Designing a nanobody against 5-carboxymethyl-2-hydroxymuconate Delta-isomerase

The target was 5-carboxymethyl-2-hydroxymuconate Delta-isomerase from Thiomicrorhabdus: MPHIILEYSQDTIPDNVVKTMVSSAYDAVKSTGLFDEANLKVRAHPVTHYQLGLLDCGFIHVMCRIHSGKTDEQKRLLTQTVLKNLEGLFKGSVVITVEVVDMDKSTYAKALVSGES

The starting nanobody, numbered sequentially along its chain: QVKLEESGGGLVQAGGSLRLSCAASGSVFSIFDIGWFRQAPGKEREFVADIYSKNGLIYYADSVKGRFTIYRDNYKNTVYLQMNSLKPEDTAVYYCNAEAGITEQFYWGQGTQVTVSS

Co-folded model of the target and the binder:
């Protein structure tokens, strides 16, 4: 369980950059040392309809859904590290926002569905 | 199927100590990240402490730091929560949670009652 979800402006960000964004976010979260890497799940969702107040550029929004119990300082380390890694991918204008959302582990579930060998 | 059993709960006076145990059957416990959670009557279940299997990282809720210690004994397939300097607000049912990222396994125990009298 950390689930790292990137929403991004599809019309401004090419597919090959999106693959790099996913790996960059993965590496950023891993580098914090806050989580077991085996639980880390990262994905990106394209957004086709958006408006950014007064700005005319692309965007990336990152939701870091994590188990509750991290301190505010640990959460700031997470958001700043993810932001820094993603910033490094772009030379042009893009709005990047990163947030942490606590998940309630008591209502969480997971399983691996596997075929018979 | 992994089955978790909590034990070591009971009634204790404020300032006292208890040691909770979370033991597993049916699987190698060393691959699991183990957490302790607690639920007081009328409240939501809250995080207390966890210990990660791969890197050994340990995290505590602010309300228990310095008083509670989590540790793992892989020989006994058991994770312990040593609770010192207990307070009445520590009164709750304590639940063990086990999660393994490699196998995508996730389990809760049935809980053990801790009651701290003033």
């Amino acid at each position: 369980m950390p689930h790292i979800i990137l929403e991004y402006s599809q019309d401004t960000i090419p597919d090959n950059v999106v693959k790099t964004m996913v790996s960059s976010a993965y590496d950023a979260v891993k580098s914090t040392g806050l989580f077991d890497e085996a639980n880390l799940k990262v994905r990106a969702h394209p957004v086709t309809h958006y408006q950014l107040g007064l700005l005319d550029c692309g965007f990336i929004h990152v939701m870091c859904r994590i188990h509750s119990g991290k301190t505010d300082e640990q959460k700031r380390l997470l958001t700043q590290t993810v932001l820094k890694n993603l910033e490094g991918l772009f030379k042009g204008s893009v709005v990047i926002t990163v947030e942490v959302v606590d998940m309630d582990k008591s209502t969480y579930a997971k399983a691996l569905v596997s075929g018979e060998s | 199927q992994v089955k978790l059993e909590e034990s070591g709960g009971g009634l204790v006076q404020a300032g006292g100590s208890l040691r909770l145990s979370c033991a597993a059957s049916g699987s190698v416990f060393s691959i699991f990240d183990i957490g302790w959670f607690r639920q007081a009557p009328g409240k939501e279940r809250e995080f207390v402490a966890d210990i990660y299997s791969k890197n050994g990282l340990i995290y505590y809720a602010d309300s228990v730091k310095g008083r509670f210690t989590i540790y793992r004994d892989n020989y006994k397939n058991t994770v312990y929560l040593q609770m010192n300097s207990l307070k009445p607000e520590d009164t709750a049912v304590y639940y063990c949670n086990a999660e393994a990222g490699i196998t995508e396994q996730f389990y809760w125990g049935q809980g053990t009652q801790v009651t701290v009298s003033s």

All structures and binding outcomes described here are computer predictions, not measurements.

Trial 1. S53R, in CDR2, was expected to enhance affinity. The serine had only grazed target D36, whereas arginine lay against it and formed a salt bridge, the likely source of the gain. Elsewhere, binder F47 picked up target H67, while binder Y59 lost some contact with target G33 and L34, and binder N97 stopped packing against target K105. The variant became the parent sequence.

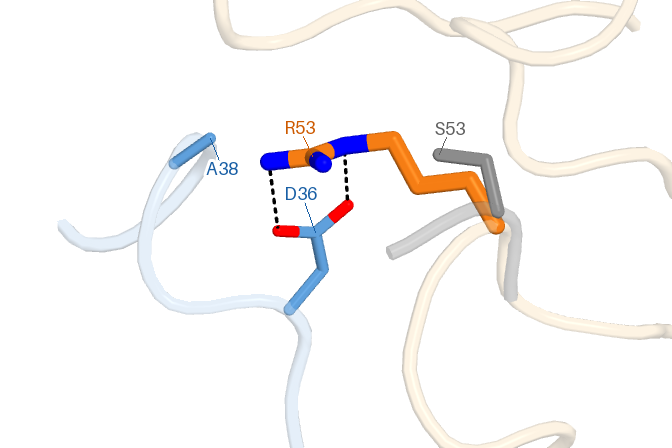
S53R beside target D36 and A38, with the old side chain in gray, the new one in orange and target residues in blue. These views use one predicted model apiece and draw its polar contacts as dashes; the text goes by what most predictions agree on, which may be fewer bonds.

Trial 2. F29S/Y52K/R53S was predicted to bind much worse, and no reliable binding mode emerged. In the parent sequence, CDR2 residue Y52 had rested on target F35 and D36 and hydrogen-bonded to target K70. A lysine there might have been repelled by K70, while R53S removed the arginine paired with D36. F29, in CDR1, had made no lasting contact. The individual effects could not be separated.

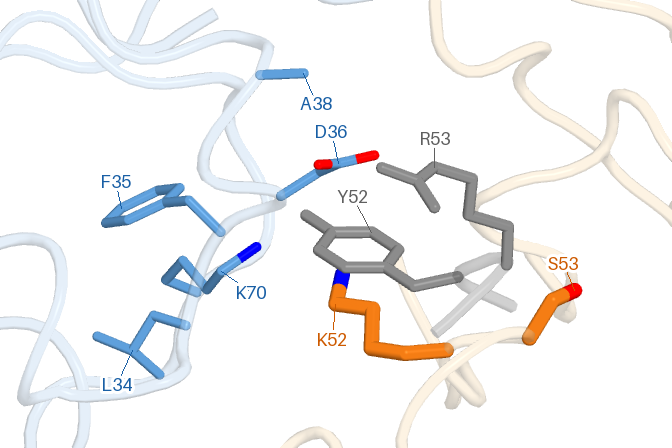
Y52K and R53S near target L34, F35, D36 and K70.

Trial 3. For Y52A/I102F/F106E, predicted binding was far weaker, with no dependable pose. Alanine removed the ring that had covered target F35 and D36. In CDR3, F106 had lain across target K105, Y108, A109 and K110, and glutamate would replace that broad nonpolar contact with a charge. I102 had only brushed target A38. Either lost ring could have mattered.

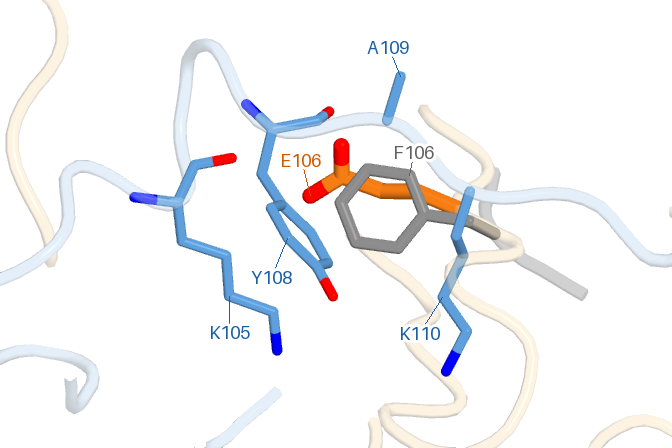
F106E laid onto the parent's pose, with target K105, Y108, A109 and K110.

Trial 4. I102E, in CDR3, was predicted to be advantageous. Isoleucine and glutamate both made only glancing contact with target A38, so the contacts did not explain the gain. The mutation was carried forward with S53R in the new parent sequence.

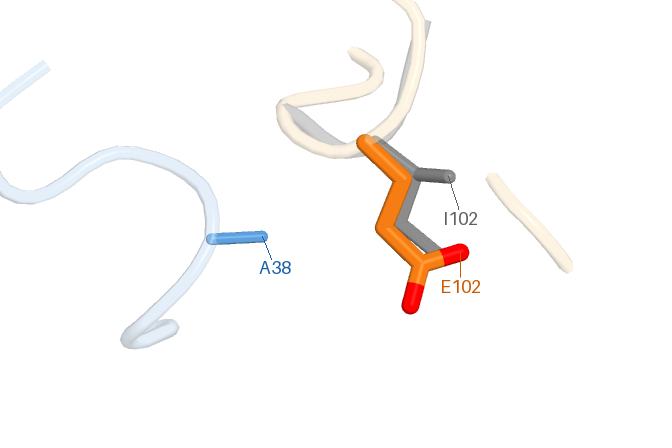
I102E next to target A38.

Trial 5. D50Q/L57Y/Y59N, all in CDR2, was expected to reduce affinity sharply, and the binder could not be placed with confidence. D50 had hydrogen-bonded to target H67, and L57 had leaned on target L34. Y59 had hydrogen-bonded to the backbone of that leucine and lain along target G69 and K70. Charge, bulk and reach changed together, so no single mutation could be blamed.

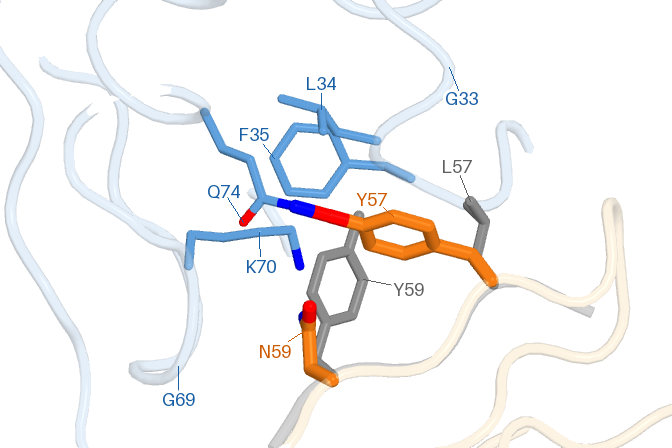
Y59N and L57Y near target G33, L34, G69, K70 and Q74.

Trial 6. Y59Q/E99W/T103M was predicted to be severely damaging and gave no convincing complex. CDR3 residue E99 had formed salt bridges with target K105 and K110 and touched target N39. Bulky, neutral tryptophan could not replace that charge pairing, one plausible cause. The variant also lost the Y59 ring and altered T103, which had scarcely reached target L112.

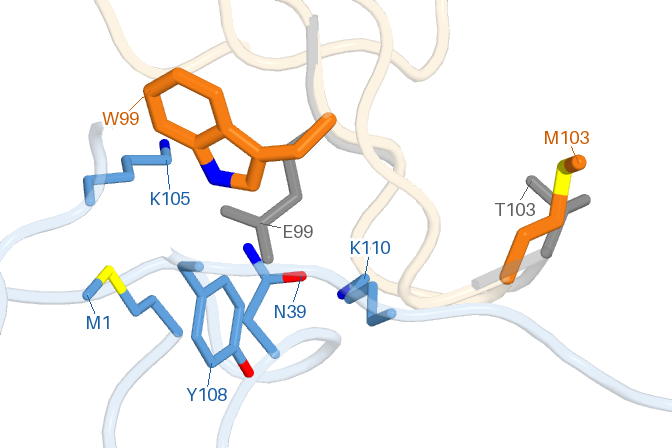
E99W and T103M laid onto the parent's pose, with target M1, N39, K105, Y108 and K110.

Trial 7. E99D was predicted to bind worse. Aspartate kept the salt bridges to target K105 and K110 but, being one carbon shorter, no longer packed against target N39 or K110. Binder G101 lost its backbone hydrogen bond to N39 and binder F47 left target S68, although binder E104 gained contact with target A111. In this parent sequence, reach seemed to matter as well as charge.

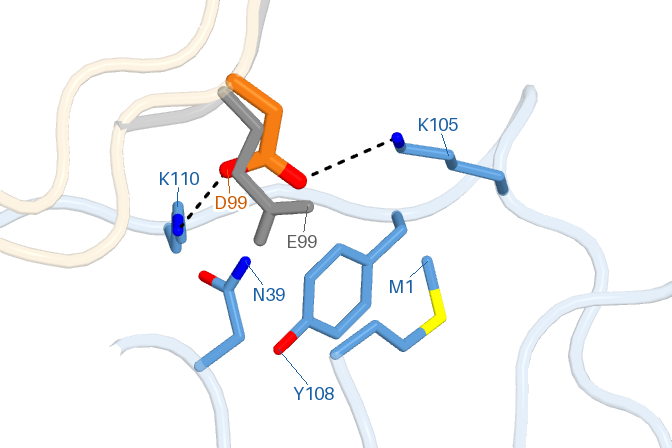
E99D among target M1, N39, K105, Y108 and K110.

Trial 8. Predicted binding was much weaker for D33H/Y52L/L57V, whose pose was uncertain. CDR1 residue D33 had hydrogen-bonded to target N39 while sitting against the like charge of target D36. Histidine would ease that repulsion but add a ring. Leucine at 52 could not hydrogen-bond to target K70, and valine at 57 offered less reach toward target L34. Which change mattered was unresolved.

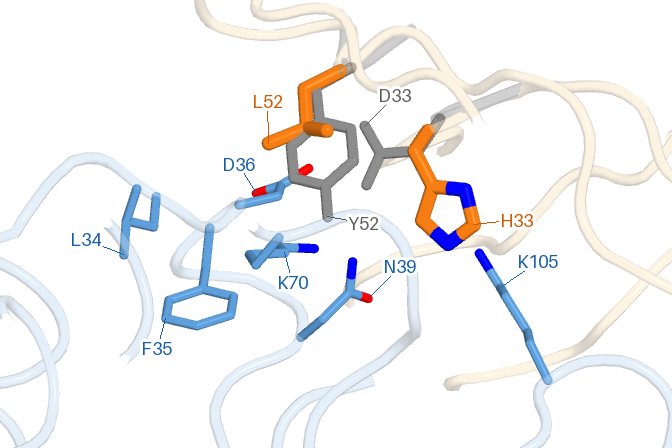
Y52L and D33H laid onto the parent's pose, with target L34, F35, D36, N39 and K70.

Trial 9. E104L, in CDR3, was expected to reduce affinity greatly, leaving no trustworthy pose. The glutamate had bridged to target K41 and K110 while resting on target L112. Leucine might have suited L112 but could not pair with either lysine. Because the mutation came alone, it suggested that a carboxylate reaching those lysines was important.

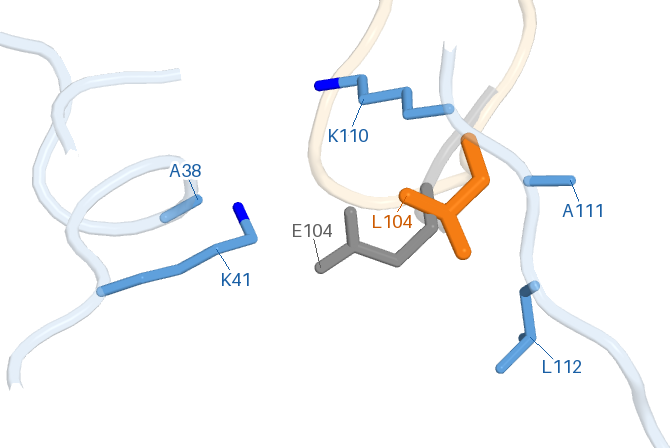
E104L near target K41, K110, A111 and L112.

Trial 10. D33E was predicted to be highly damaging, and no clear binding mode was found. The aspartate had hydrogen-bonded to target N39 close to target D36. Glutamate kept the charge but extended it, perhaps disturbing that arrangement with the surrounding binder residues as they then stood.

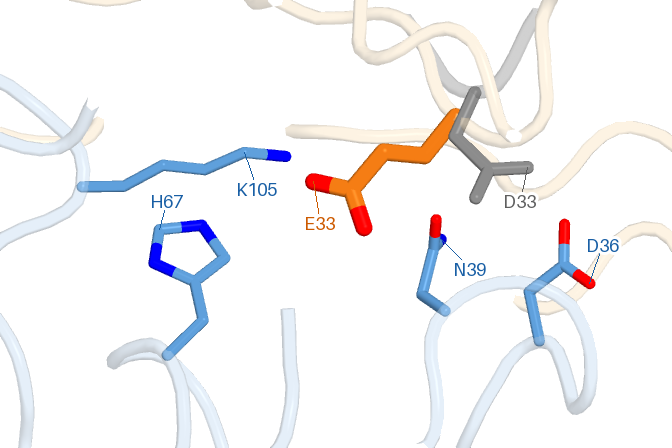
D33E laid onto the parent's pose, with target D36, N39, H67 and K105.

Trial 11. L57K/A100G/E104D was predicted to bind far worse and lacked a credible pose. Lysine put a charge where L57 had met the nonpolar target L34. Glycine could loosen CDR3 at A100, which had lightly touched target N39 and K110. Aspartate at 104 might have fallen short of target K41 and K110. That would agree with trial 9, but its effect was not isolated.

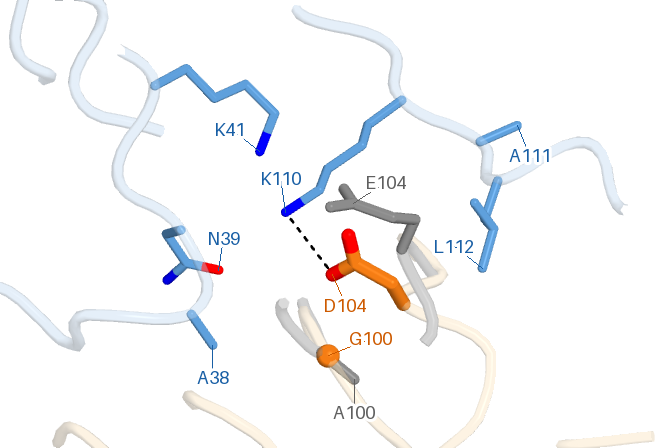
E104D and A100G near target N39, K41, K110 and L112.

Trial 12. With D50R, predicted binding was drastically weaker, and the nanobody found no settled position. The aspartate had hydrogen-bonded to target H67. Arginine reversed the charge and added considerable length, which probably suited neither the available space nor this lysine-rich face of the target.

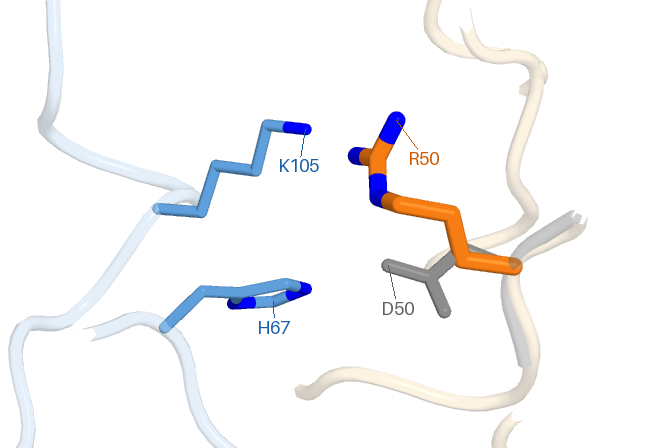
D50R laid onto the parent's pose, with target H67 and K105.

Trial 13. D33E/Y52L/Y59N was expected to enhance affinity. E33 stayed against target D36 but lost the hydrogen bond to target N39. L52 gave up target D36 and K70 and settled on the nonpolar target L34 and F35. N59 released L34 and K70, kept target G69 and hydrogen-bonded to target Q74. Binder N55 gained a hydrogen bond to the backbone of target G33, and binder N97 packed on target K105 again. Meanwhile, binder F47 lost target H67 and S68, and binder E102 approached the like charge of D36. Each mutation had appeared in a variant with much weaker predicted binding, D33E on its own, so their value apparently depended on one another. Perhaps replacing both tyrosines let CDR2 reseat and accommodate E33. All three entered the parent sequence.

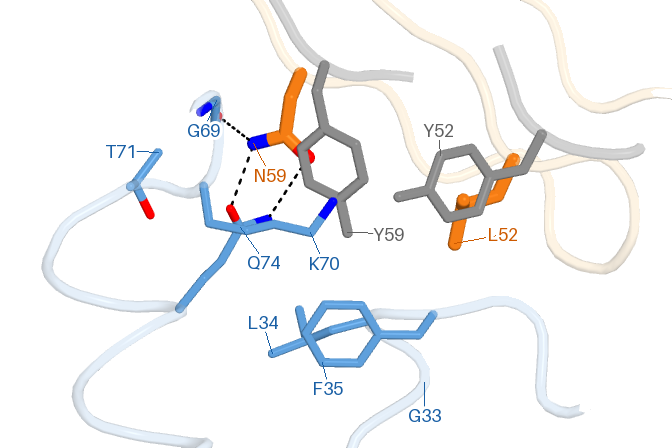
Y59N and Y52L near target G33, L34, F35, G69, K70 and Q74.

Trial 14. N55T/N97G/F106Y was predicted to be very damaging, with no reliable placement on the target. Threonine may not have reproduced the hydrogen bond from N55, in CDR2, to the target G33 backbone. Glycine removed the CDR3 side chain that had hydrogen-bonded to and packed on target K105. Tyrosine added a hydroxyl where F106 had fitted against target K105, Y108 and K110. Any of these could have contributed.

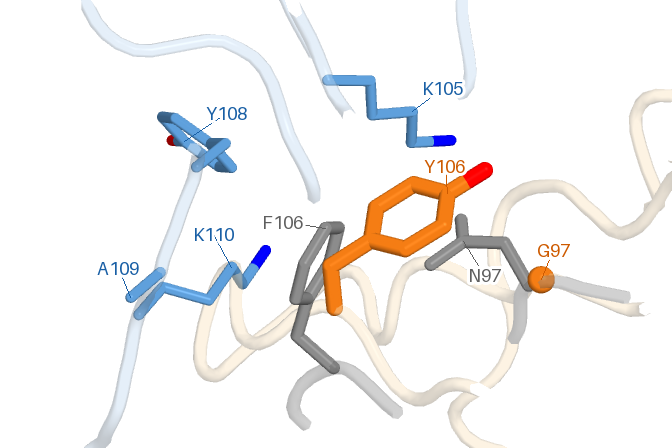
F106Y and N97G laid onto the parent's pose, with target K105, Y108, A109 and K110.

Trial 15. E99D, now in the newer parent sequence, was predicted to be tolerated, with essentially no change. Aspartate again kept the salt bridges to target K105 and K110, while losing packing on target M1, N39 and K110. Unlike in trial 7, binder G101 kept its hydrogen bond to N39. Binder A100 also gained a backbone hydrogen bond to K110, and binder E102 moved away from target D36, possibly offsetting the lost packing. The parent sequence retained E99.

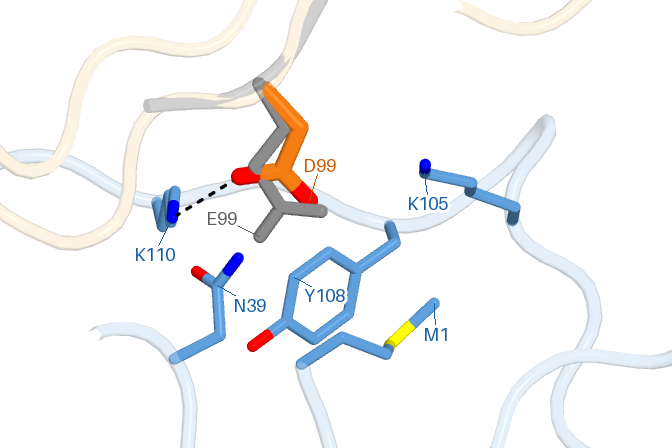
E99D with target M1, N39, K105, Y108 and K110.

Trial 16. G101R, in CDR3, was predicted to bind much worse. Arginine formed a salt bridge with target D36 and rested on target A38, but the glycine's backbone hydrogen bond to target N39 disappeared, as did the bridge from binder R53 to D36. Binder E33 shifted from D36 to pair with target K105, and binder F32 met D36 and N39. The new arginine thus seemed to displace an existing partner of D36 while disturbing the loop backbone.

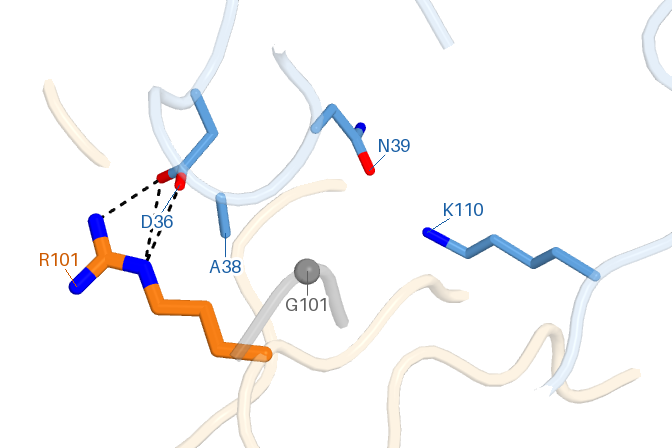
G101R near target D36, A38, N39 and K110.

The best design was that of trial 13, carrying D33E/Y52L/S53R/Y59N/I102E. Its predicted binding was far stronger than that of the starting nanobody, and its interface was modelled with moderate confidence.

Final sequence: QVKLEESGGGLVQAGGSLRLSCAASGSVFSIFEIGWFRQAPGKEREFVADILRKNGLINYADSVKGRFTIYRDNYKNTVYLQMNSLKPEDTAVYYCNAEAGETEQFYWGQGTQVTVSS

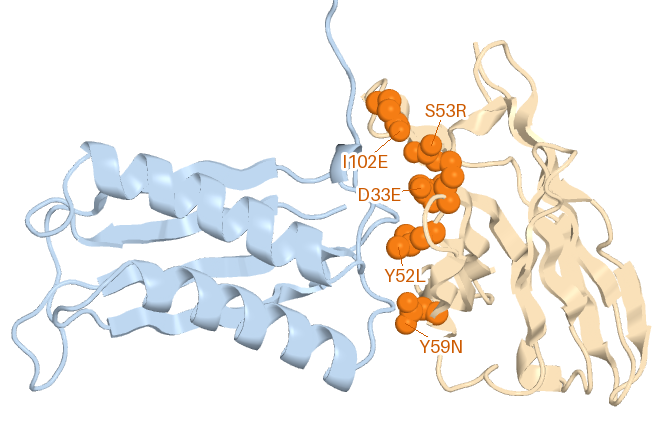
The final complex, with the target in pale blue, the binder in pale orange and side chains that differ from the start as orange spheres.

Overall, the predictions favored acidic CDR3 residues facing the target's lysines: glutamate at binder position 104 for K41 and K110, and a carboxylate at 99 for K105 and K110, with glutamate the safer choice. They favored glycine at binder position 101, with its backbone bonded to target N39, and glutamate over isoleucine at 102. Binder N97 and F106, along with framework residues F37, R45 and W108, covered the target stretch from K105 to K110, though none was tested alone.

On the CDR2 side, the predictions favored arginine at 53 for target D36 and retention of D50. The best design placed nonpolar L52 and L57 against target L34 and F35, and polar N55 and N59 toward target G33 and Q74. L52, N59 and CDR1 residue E33 were favored only as a set. The changes to avoid, by these predictions, were leucine at 104, arginine at 50 or 101, and D33E without its partner mutations.